Stepwise edits to a nanobody against an archaeal ArsR family transcriptional regulator

Target sequence: MKVLISTIWKGSAVIQAIKLFSPNKVFFIADEPVEDIRNNSINMIKEIFPNLEYKTVPTKIYDIVGIAKSVMDIIESETGNEIIVHISEGRKTMSLGLLFGAYVKRELVSSAYYITEETNTPIQLPLVKLKLSKQKKGLLQKIDENITSISELAKKLKIKAPTVYVHMKELRDDGFLNKENKLTEIGRIILLNN

Starting nanobody, numbered sequentially along the chain: QVQLQESGGGLVQPGGSLRLSCAASGLTGSVLLMSWYRQAPGKERELVATTLGGGTFTQYADSVKGRFTISRDNAKNTVSLQMNSLKPEDTAVYYCNLYEDGSDGLESYWGQGTQVTVSS

In silico complex, binder last:
Amino acid sequence: MKVLISTIWKGSAVIQAIKLFSPNKVFFIADEPVEDIRNNSINMIKEIFPNLEYKTVPTKIYDIVGIAKSVMDIIESETGNEIIVHISEGRKTMSLGLLFGAYVKRELVSSAYYITEETNTPIQLPLVKLKLSKQKKGLLQKIDENITSISELAKKLKIKAPTVYVHMKELRDDGFLNKENKLTEIGRIILLNN
Amino acid sequence: QVQLQESGGGLVQPGGSLRLSCAASGLTGSVLLMSWYRQAPGKERELVATTLGGGTFTQYADSVKGRFTISRDNAKNTVSLQMNSLKPEDTAVYYCNLYEDGSDGLESYWGQGTQVTVSS
């Protein structure tokens, strides 16, 4: 079974994606509340391709972490299917949330695409695995719980304080913590993967 | 106000041809999608042919593929349906449909329909 997970705005690029990939099921990642233009675009697509299964997934347009969570949940629920991600439409933050969710669940995603406006040419987008080691993820989790003392972190994680120092530096260098040792959006997204 | 005017329907013998036209007036934005639908008595409306405004996507119902051709005249803001090798099963009211991408969003418009009758 082939599943398309797509951003949506006016629908013309989604029509091209459906023609190109011939999915059985389409998930629309839409902002909440769904505006009239997105409802009209979704209705237009359903009229053109009436024999597909459709689901509209409401998300908050600037909540990249929440968008990524919704996408990760969809990808996991569709385990075993061929999953194609399409990001040609909608706001850039919707596309980023969708891609980051796909990166966390990389092993379950078949491919990602952008379709060009000029020639309707599919551009395959790179997919990489977004992951952390168990130790670094555990450290990030404790920091999210507001445990920020090096000695308390070392105690809670049952590792030595120098190791905590090194892991915190690596988390900052890799973009999971900021300069103030607070979780970035990517840090929050990686914690959603259990 | 966007208005759609269909024309070109009529009575034709099996194997004959007709050309339907749909003229759009009152457009304030670009046309995203233009389609022909048909509805036979006692049946649900079905999509016959559709095309994106730029012509980059065109789709036909299986029942008409190879016999019908959708085309657009940009100079006249019209869409046409060339119907060849007509069969009695093609008898229906044919409706023009258009999605306009205006400043206030994407809106759908319908024409009043034109009757096509294929009969001996």

All structures and binding effects here were computed, not measured, and may be mistaken.

Step 1 made the nanobody edits F57->L + Y99->L. F57 in CDR2 had packed against target I15, K19, I48 and F49, and Y99 in CDR3 against target M44. The prediction was of a much worse binder. No reliable pose emerged, perhaps because leucine could not cover the surface that one or both rings had.

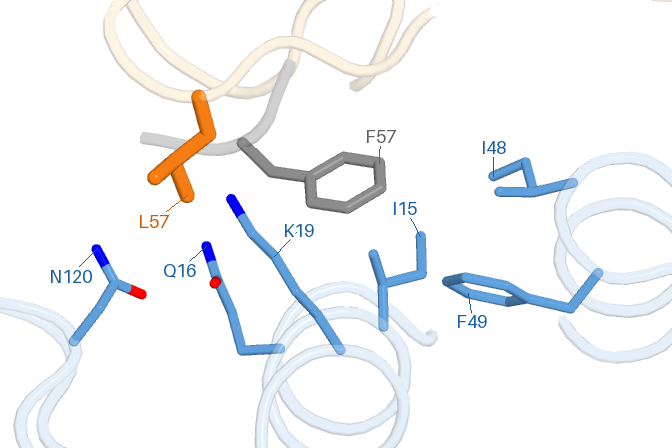
F57->L on the earlier pose near target I15, K19, I48 and F49, with the old side chain gray, the new one orange and target residues blue. Here and below, any dashes link polar atoms that lie close in one sampled model; only those that persist from model to model count as bonds in the text.

Step 2 tried L33->E + D101->V + L106->A. L33 in CDR1 had touched target M44 and I48. In CDR3, D101 had formed a salt bridge with target K10, and L106 had lain against target I37, N40, S41 and M44. In the model, these edits hurt binding badly. Placement became uncertain, and a charge beside nonpolar residues, a lost salt bridge or reduced packing could each have been responsible.

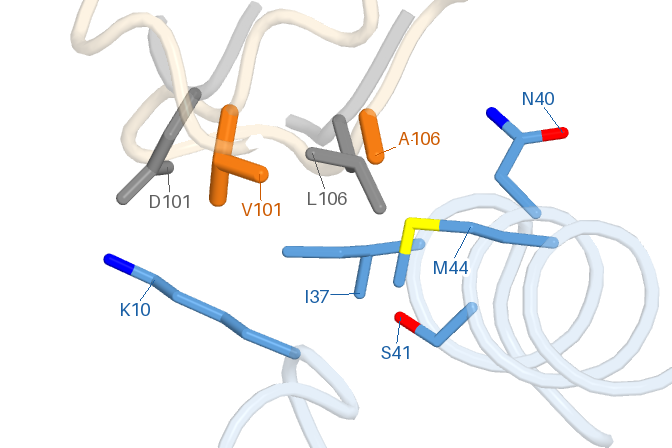
L106->A + D101->V on the earlier pose, with target K10, I37, N40, S41 and M44.

Step 3 introduced L32->F + S103->P. L32 in CDR1 had contacted target K10, S12 and M44, while S103 in CDR3 had no lasting contact. The variant was predicted to bind better and became the working design. F32 kept the same partners, and P103 stayed clear of the target. The ring may have filled its site more fully, or proline may have stiffened the loop.

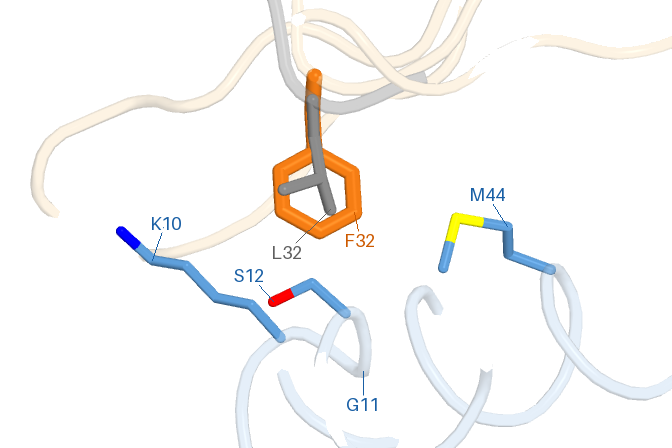
L32->F beside target K10, G11, S12 and M44.

Step 4 combined G55->S + L106->V. G55 in CDR2 had no regular partner. L106 had packed on target K10, S41 and M44, its backbone hydrogen-bonded to target N40. Relative to the working design, predicted binding deteriorated sharply. No dependable pose was found; the shorter valine may have given up packing that nothing else replaced.

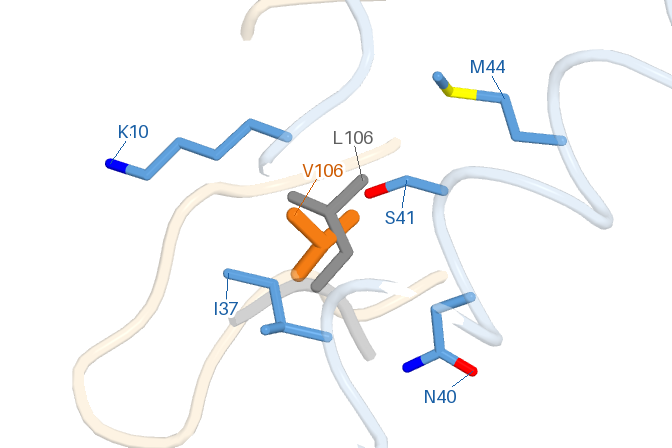
L106->V with target K10, I37, N40, S41 and M44.

Step 5 made G105->T + L106->H. G105 had grazed target W9 and I37, next to the contacts of L106. This was probably a far weaker binder, according to the model. Its position was unresolved. Threonine may have restricted the CDR3 backbone, or polar histidine may have fitted the leucine's site poorly.

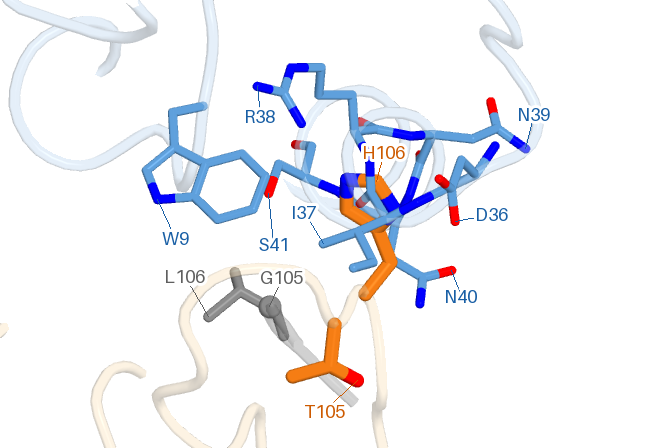
L106->H + G105->T on the earlier pose, near target W9, I37, N40 and S41.

Step 6 tested F57->W + D101->E, lengthening the residue bridged to target K10 and enlarging the ring against target I15, K19, I48 and F49. The pair seemed to hurt predicted binding severely. No convincing pose formed. Both edits preserved chemical character, which suggested that size mattered at one site or both.

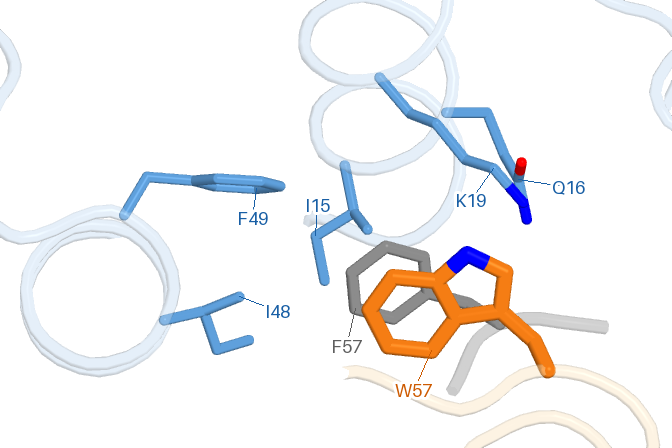
F57->W on the earlier pose, with target I15, Q16, K19, I48 and F49.

Step 7 applied G55->S + L106->V + S108->R. L106 still lay against target K10, S41 and M44, whereas G55 and the CDR3 residue S108 lacked stable contacts. The computed interface bound better, and all three edits were carried forward. R108 formed a salt bridge with target E47. V106 kept its contact with target K10 and the backbone bond to target N40, and S55 brushed target Q16 and N120. Only R108 distinguished this variant from step 4, so its charge pairing plausibly made the difference.

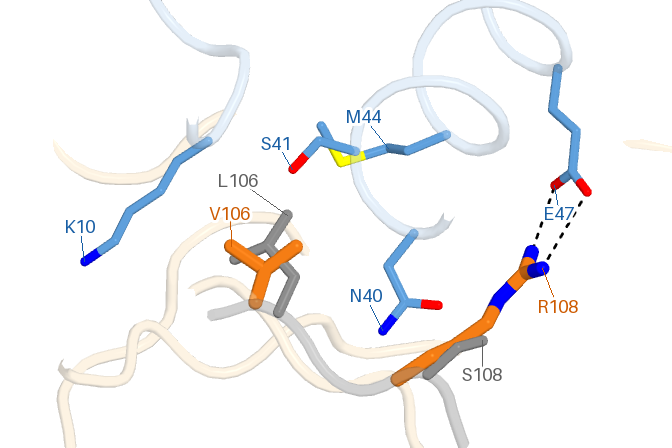
L106->V + S108->R with target K10, N40, S41, M44 and E47.

Step 8 made D101->E + G102->E in CDR3. Both old residues had engaged target K10, D101 by its salt bridge and G102 by a backbone hydrogen bond. Predicted binding fell steeply. Both interactions survived, but nanobody F32 lost target K10, L52 lost target S12 and F57 lost target I15. The longer acidic side chains may have shifted the nanobody across the surface.

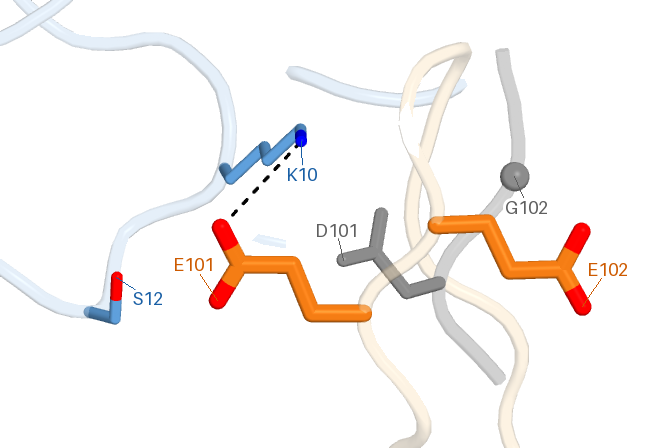
D101->E + G102->E near target K10 and S12.

Step 9 introduced G53->A + T58->I + G102->L. In CDR2, G53 had no persistent contact and T58 had skimmed target K19; G102 had supplied the backbone bond to target K10. The model indicated a better binder, which became the working design. L102 retained that bond, A53 and I58 made no stable contacts, and nanobody Q59 regained a hydrogen bond to the target I48 backbone, lost in step 7. Replacing glycines may have steadied the loops, but no single edit could be credited.

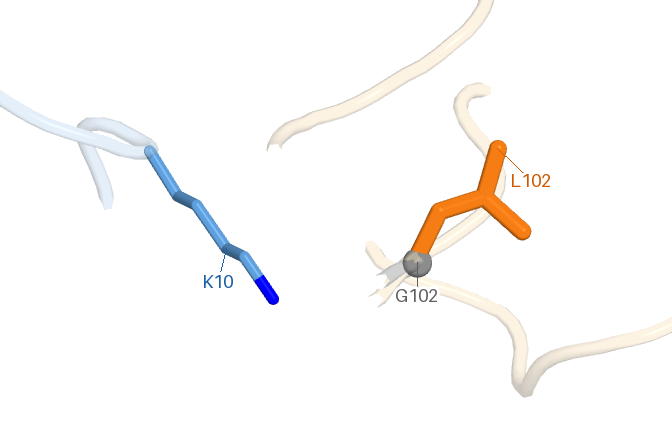
G102->L beside target K10.

Step 10 tried T50->F + P103->Y. T50 in CDR2 had rested on target I48, and P103 had lightly touched target W9 and K10. The edits appeared to hurt binding in the model. F50 reached target I15 as well, while Y103 only grazed target K10. Nanobody F57 and Q59 both lost their contacts with target I48, suggesting that the new ring at 50 crowded its neighbours.

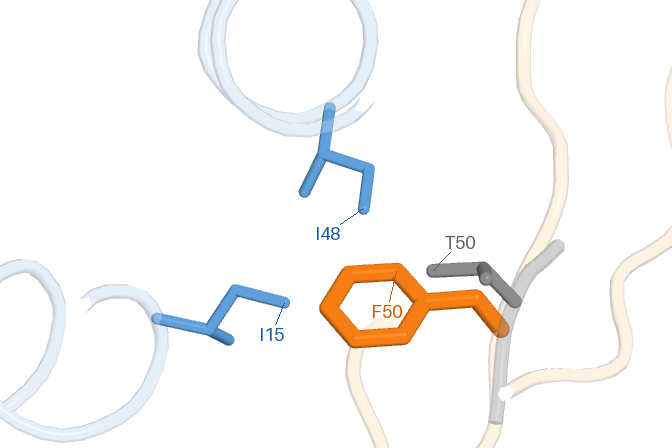
T50->F with target I15 and I48.

Step 11 paired L102->F + D104->N. L102 had bonded to target K10 through its backbone, and D104 had lain at the edge of target W9 and I37. The variant was predicted to bind about the same and was not adopted. F102 kept the bond and N104 remained peripheral, so neither side chain seemed to contribute much directly.

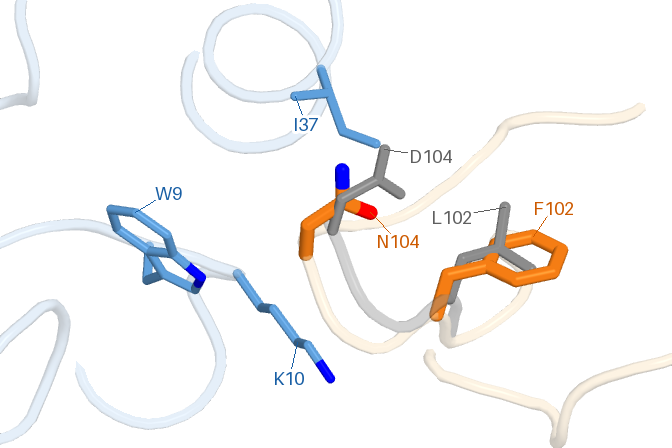
D104->N + L102->F near target W9, K10 and I37.

Step 12 made F32->D + G54->N + L102->D. F32 had packed on target K10, S12 and M44, G54 in CDR2 had just reached target N120, and L102 had held the backbone bond to target K10. Computed binding deteriorated greatly, with no trustworthy pose. Replacing a packed ring with a small charged group was a likely cost, though the other edits may have contributed.

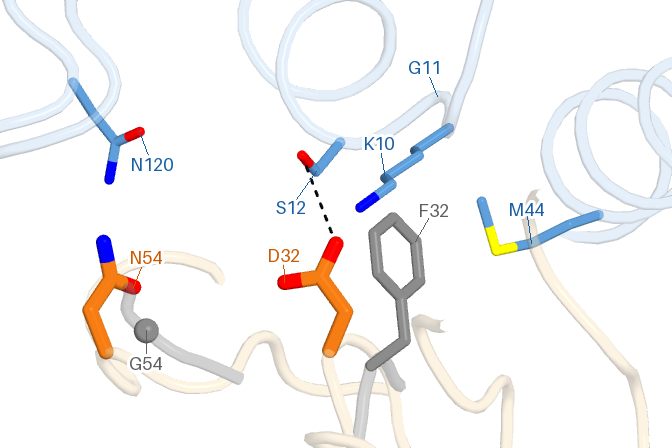
F32->D + G54->N with target K10, S12, M44 and N120.

Step 13 tested S55->P + Y99->N. In the working design, S55 had hydrogen-bonded to target Q16 and Y99 had covered target N40 and M44. The result was a much poorer predicted binder that could not be placed reliably. Proline lacks the serine hydroxyl and asparagine the tyrosine's broad face, and either loss could have mattered.

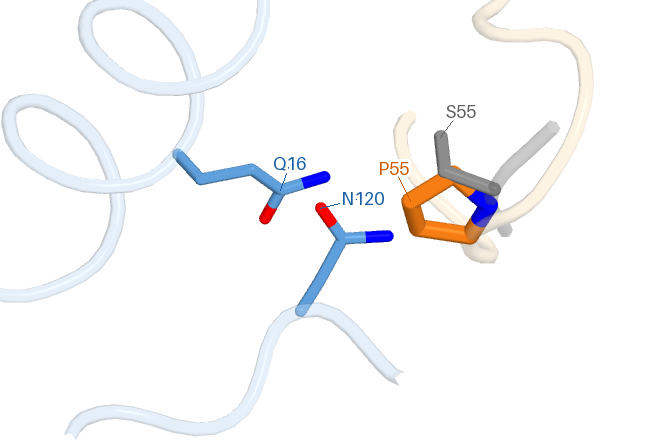
S55->P near target Q16 and N120.

Step 14 combined L52->F + S55->Q + L102->W. L52 in CDR2 had packed on target S12 and I15, while S55 and L102 had bonded to target Q16 and K10, respectively. The edits seemed very harmful to modelled binding. F52 exchanged target S12 for Q16, Q55 lost contact, and W102 kept its backbone bond. Nanobody V106 lost its bond to target N40, so the added bulk may have displaced the wider interface.

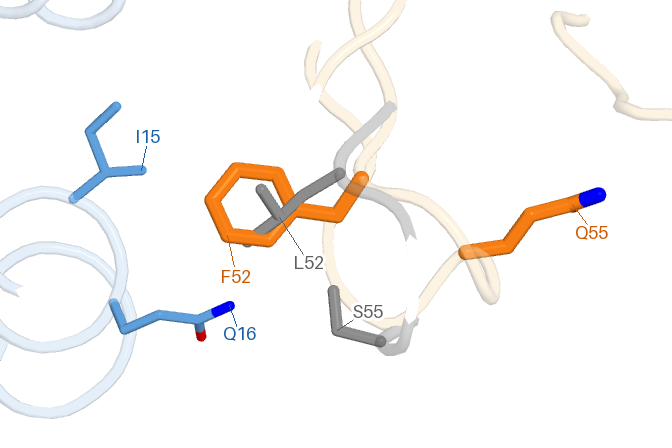
L52->F + S55->Q with target I15 and Q16, the old binder laid onto the new pose.

Step 15 applied L52->M + G105->R. L52 had sat against target S12 and I15, and G105 had made glancing contact with target K10 and I37. The interface was predicted to bind far worse. R105 gained no partner, and M52, like F52, traded target S12 for Q16. Again nanobody F32 lost target K10 and V106 lost target N40, hinting that leucine's shape at 52 helped seat the binder.

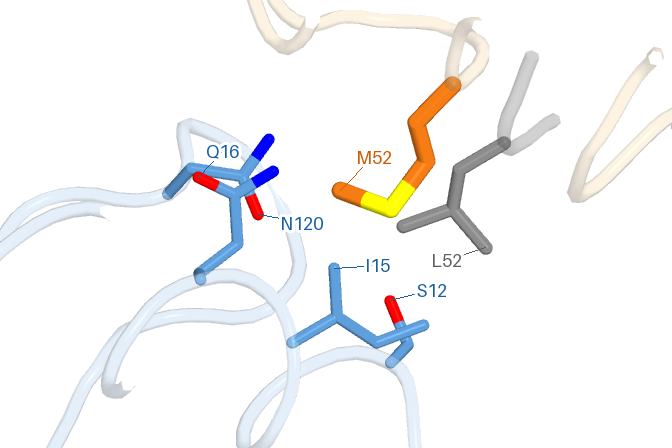
L52->M with target S12, I15, Q16 and N120.

Step 16 made F57->Q + V106->W. F57 had spanned target I15, K19, I48 and F49, and V106 had contacted target K10, N40 and S41. Against the working design, predicted binding declined. W106 hydrogen-bonded to target S41 and the K10 backbone, but Q57 only brushed target K19. The new bonds apparently did not make up for the lost hydrophobic packing.

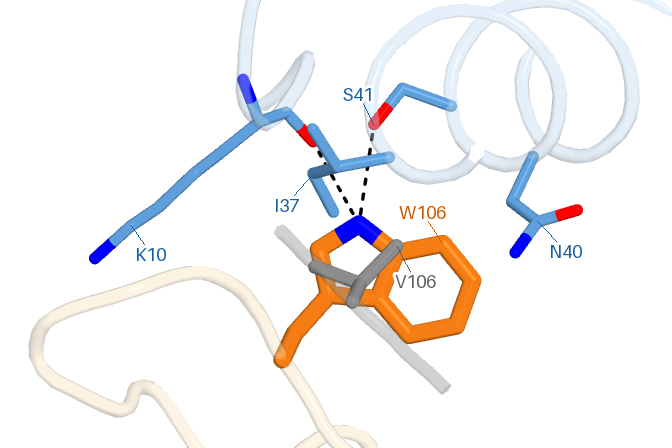
V106->W with target K10, I37, N40 and S41.

The best design came from step 9 and carried L32->F + G53->A + G55->S + T58->I + G102->L + S103->P + L106->V + S108->R. It had a confidently modelled interface and was predicted to bind far better than the starting nanobody.

Final sequence: QVQLQESGGGLVQPGGSLRLSCAASGLTGSVFLMSWYRQAPGKERELVATTLAGSTFIQYADSVKGRFTISRDNAKNTVSLQMNSLKPEDTAVYYCNLYEDLPDGVERYWGQGTQVTVSS

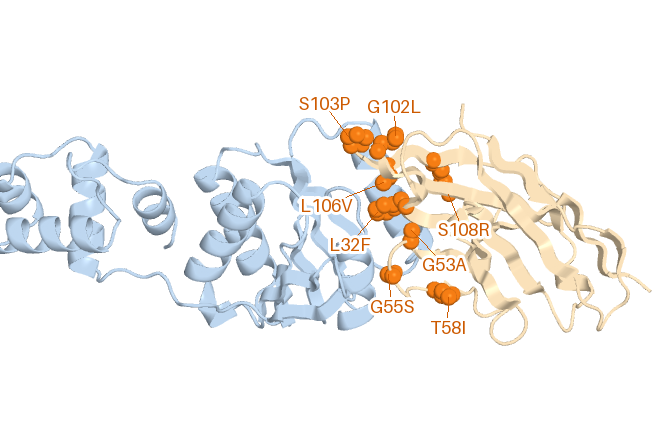
The final complex, with the target pale blue, the nanobody pale orange and the changed side chains as orange spheres.

Overall, the predictions favored closely fitted hydrophobic side chains on the target's helical face. These were nanobody F57 over target I15, I48 and F49, L52 against target S12 and I15, and F32, L33 and Y99 around target M44. They also favored two salt bridges, from nanobody D101 to target K10 and from R108 to target E47, the latter being the only edit isolated by a direct comparison. Hydrogen bonds joined nanobody S55 to target Q16, Y37 to target E47 and Q59 to the target I48 backbone. The backbones at nanobody 102 and 106 bonded to target K10 and N40, with leucine or phenylalanine tolerated at 102, and valine at 106 when R108 was present.

The predictions disfavored variants that replaced F57, Y99, D101 or L52, put acids at 32, 33 or 102, or added bulk at 50 or 105. Because those edits always came in combination, each individual penalty remained an inference.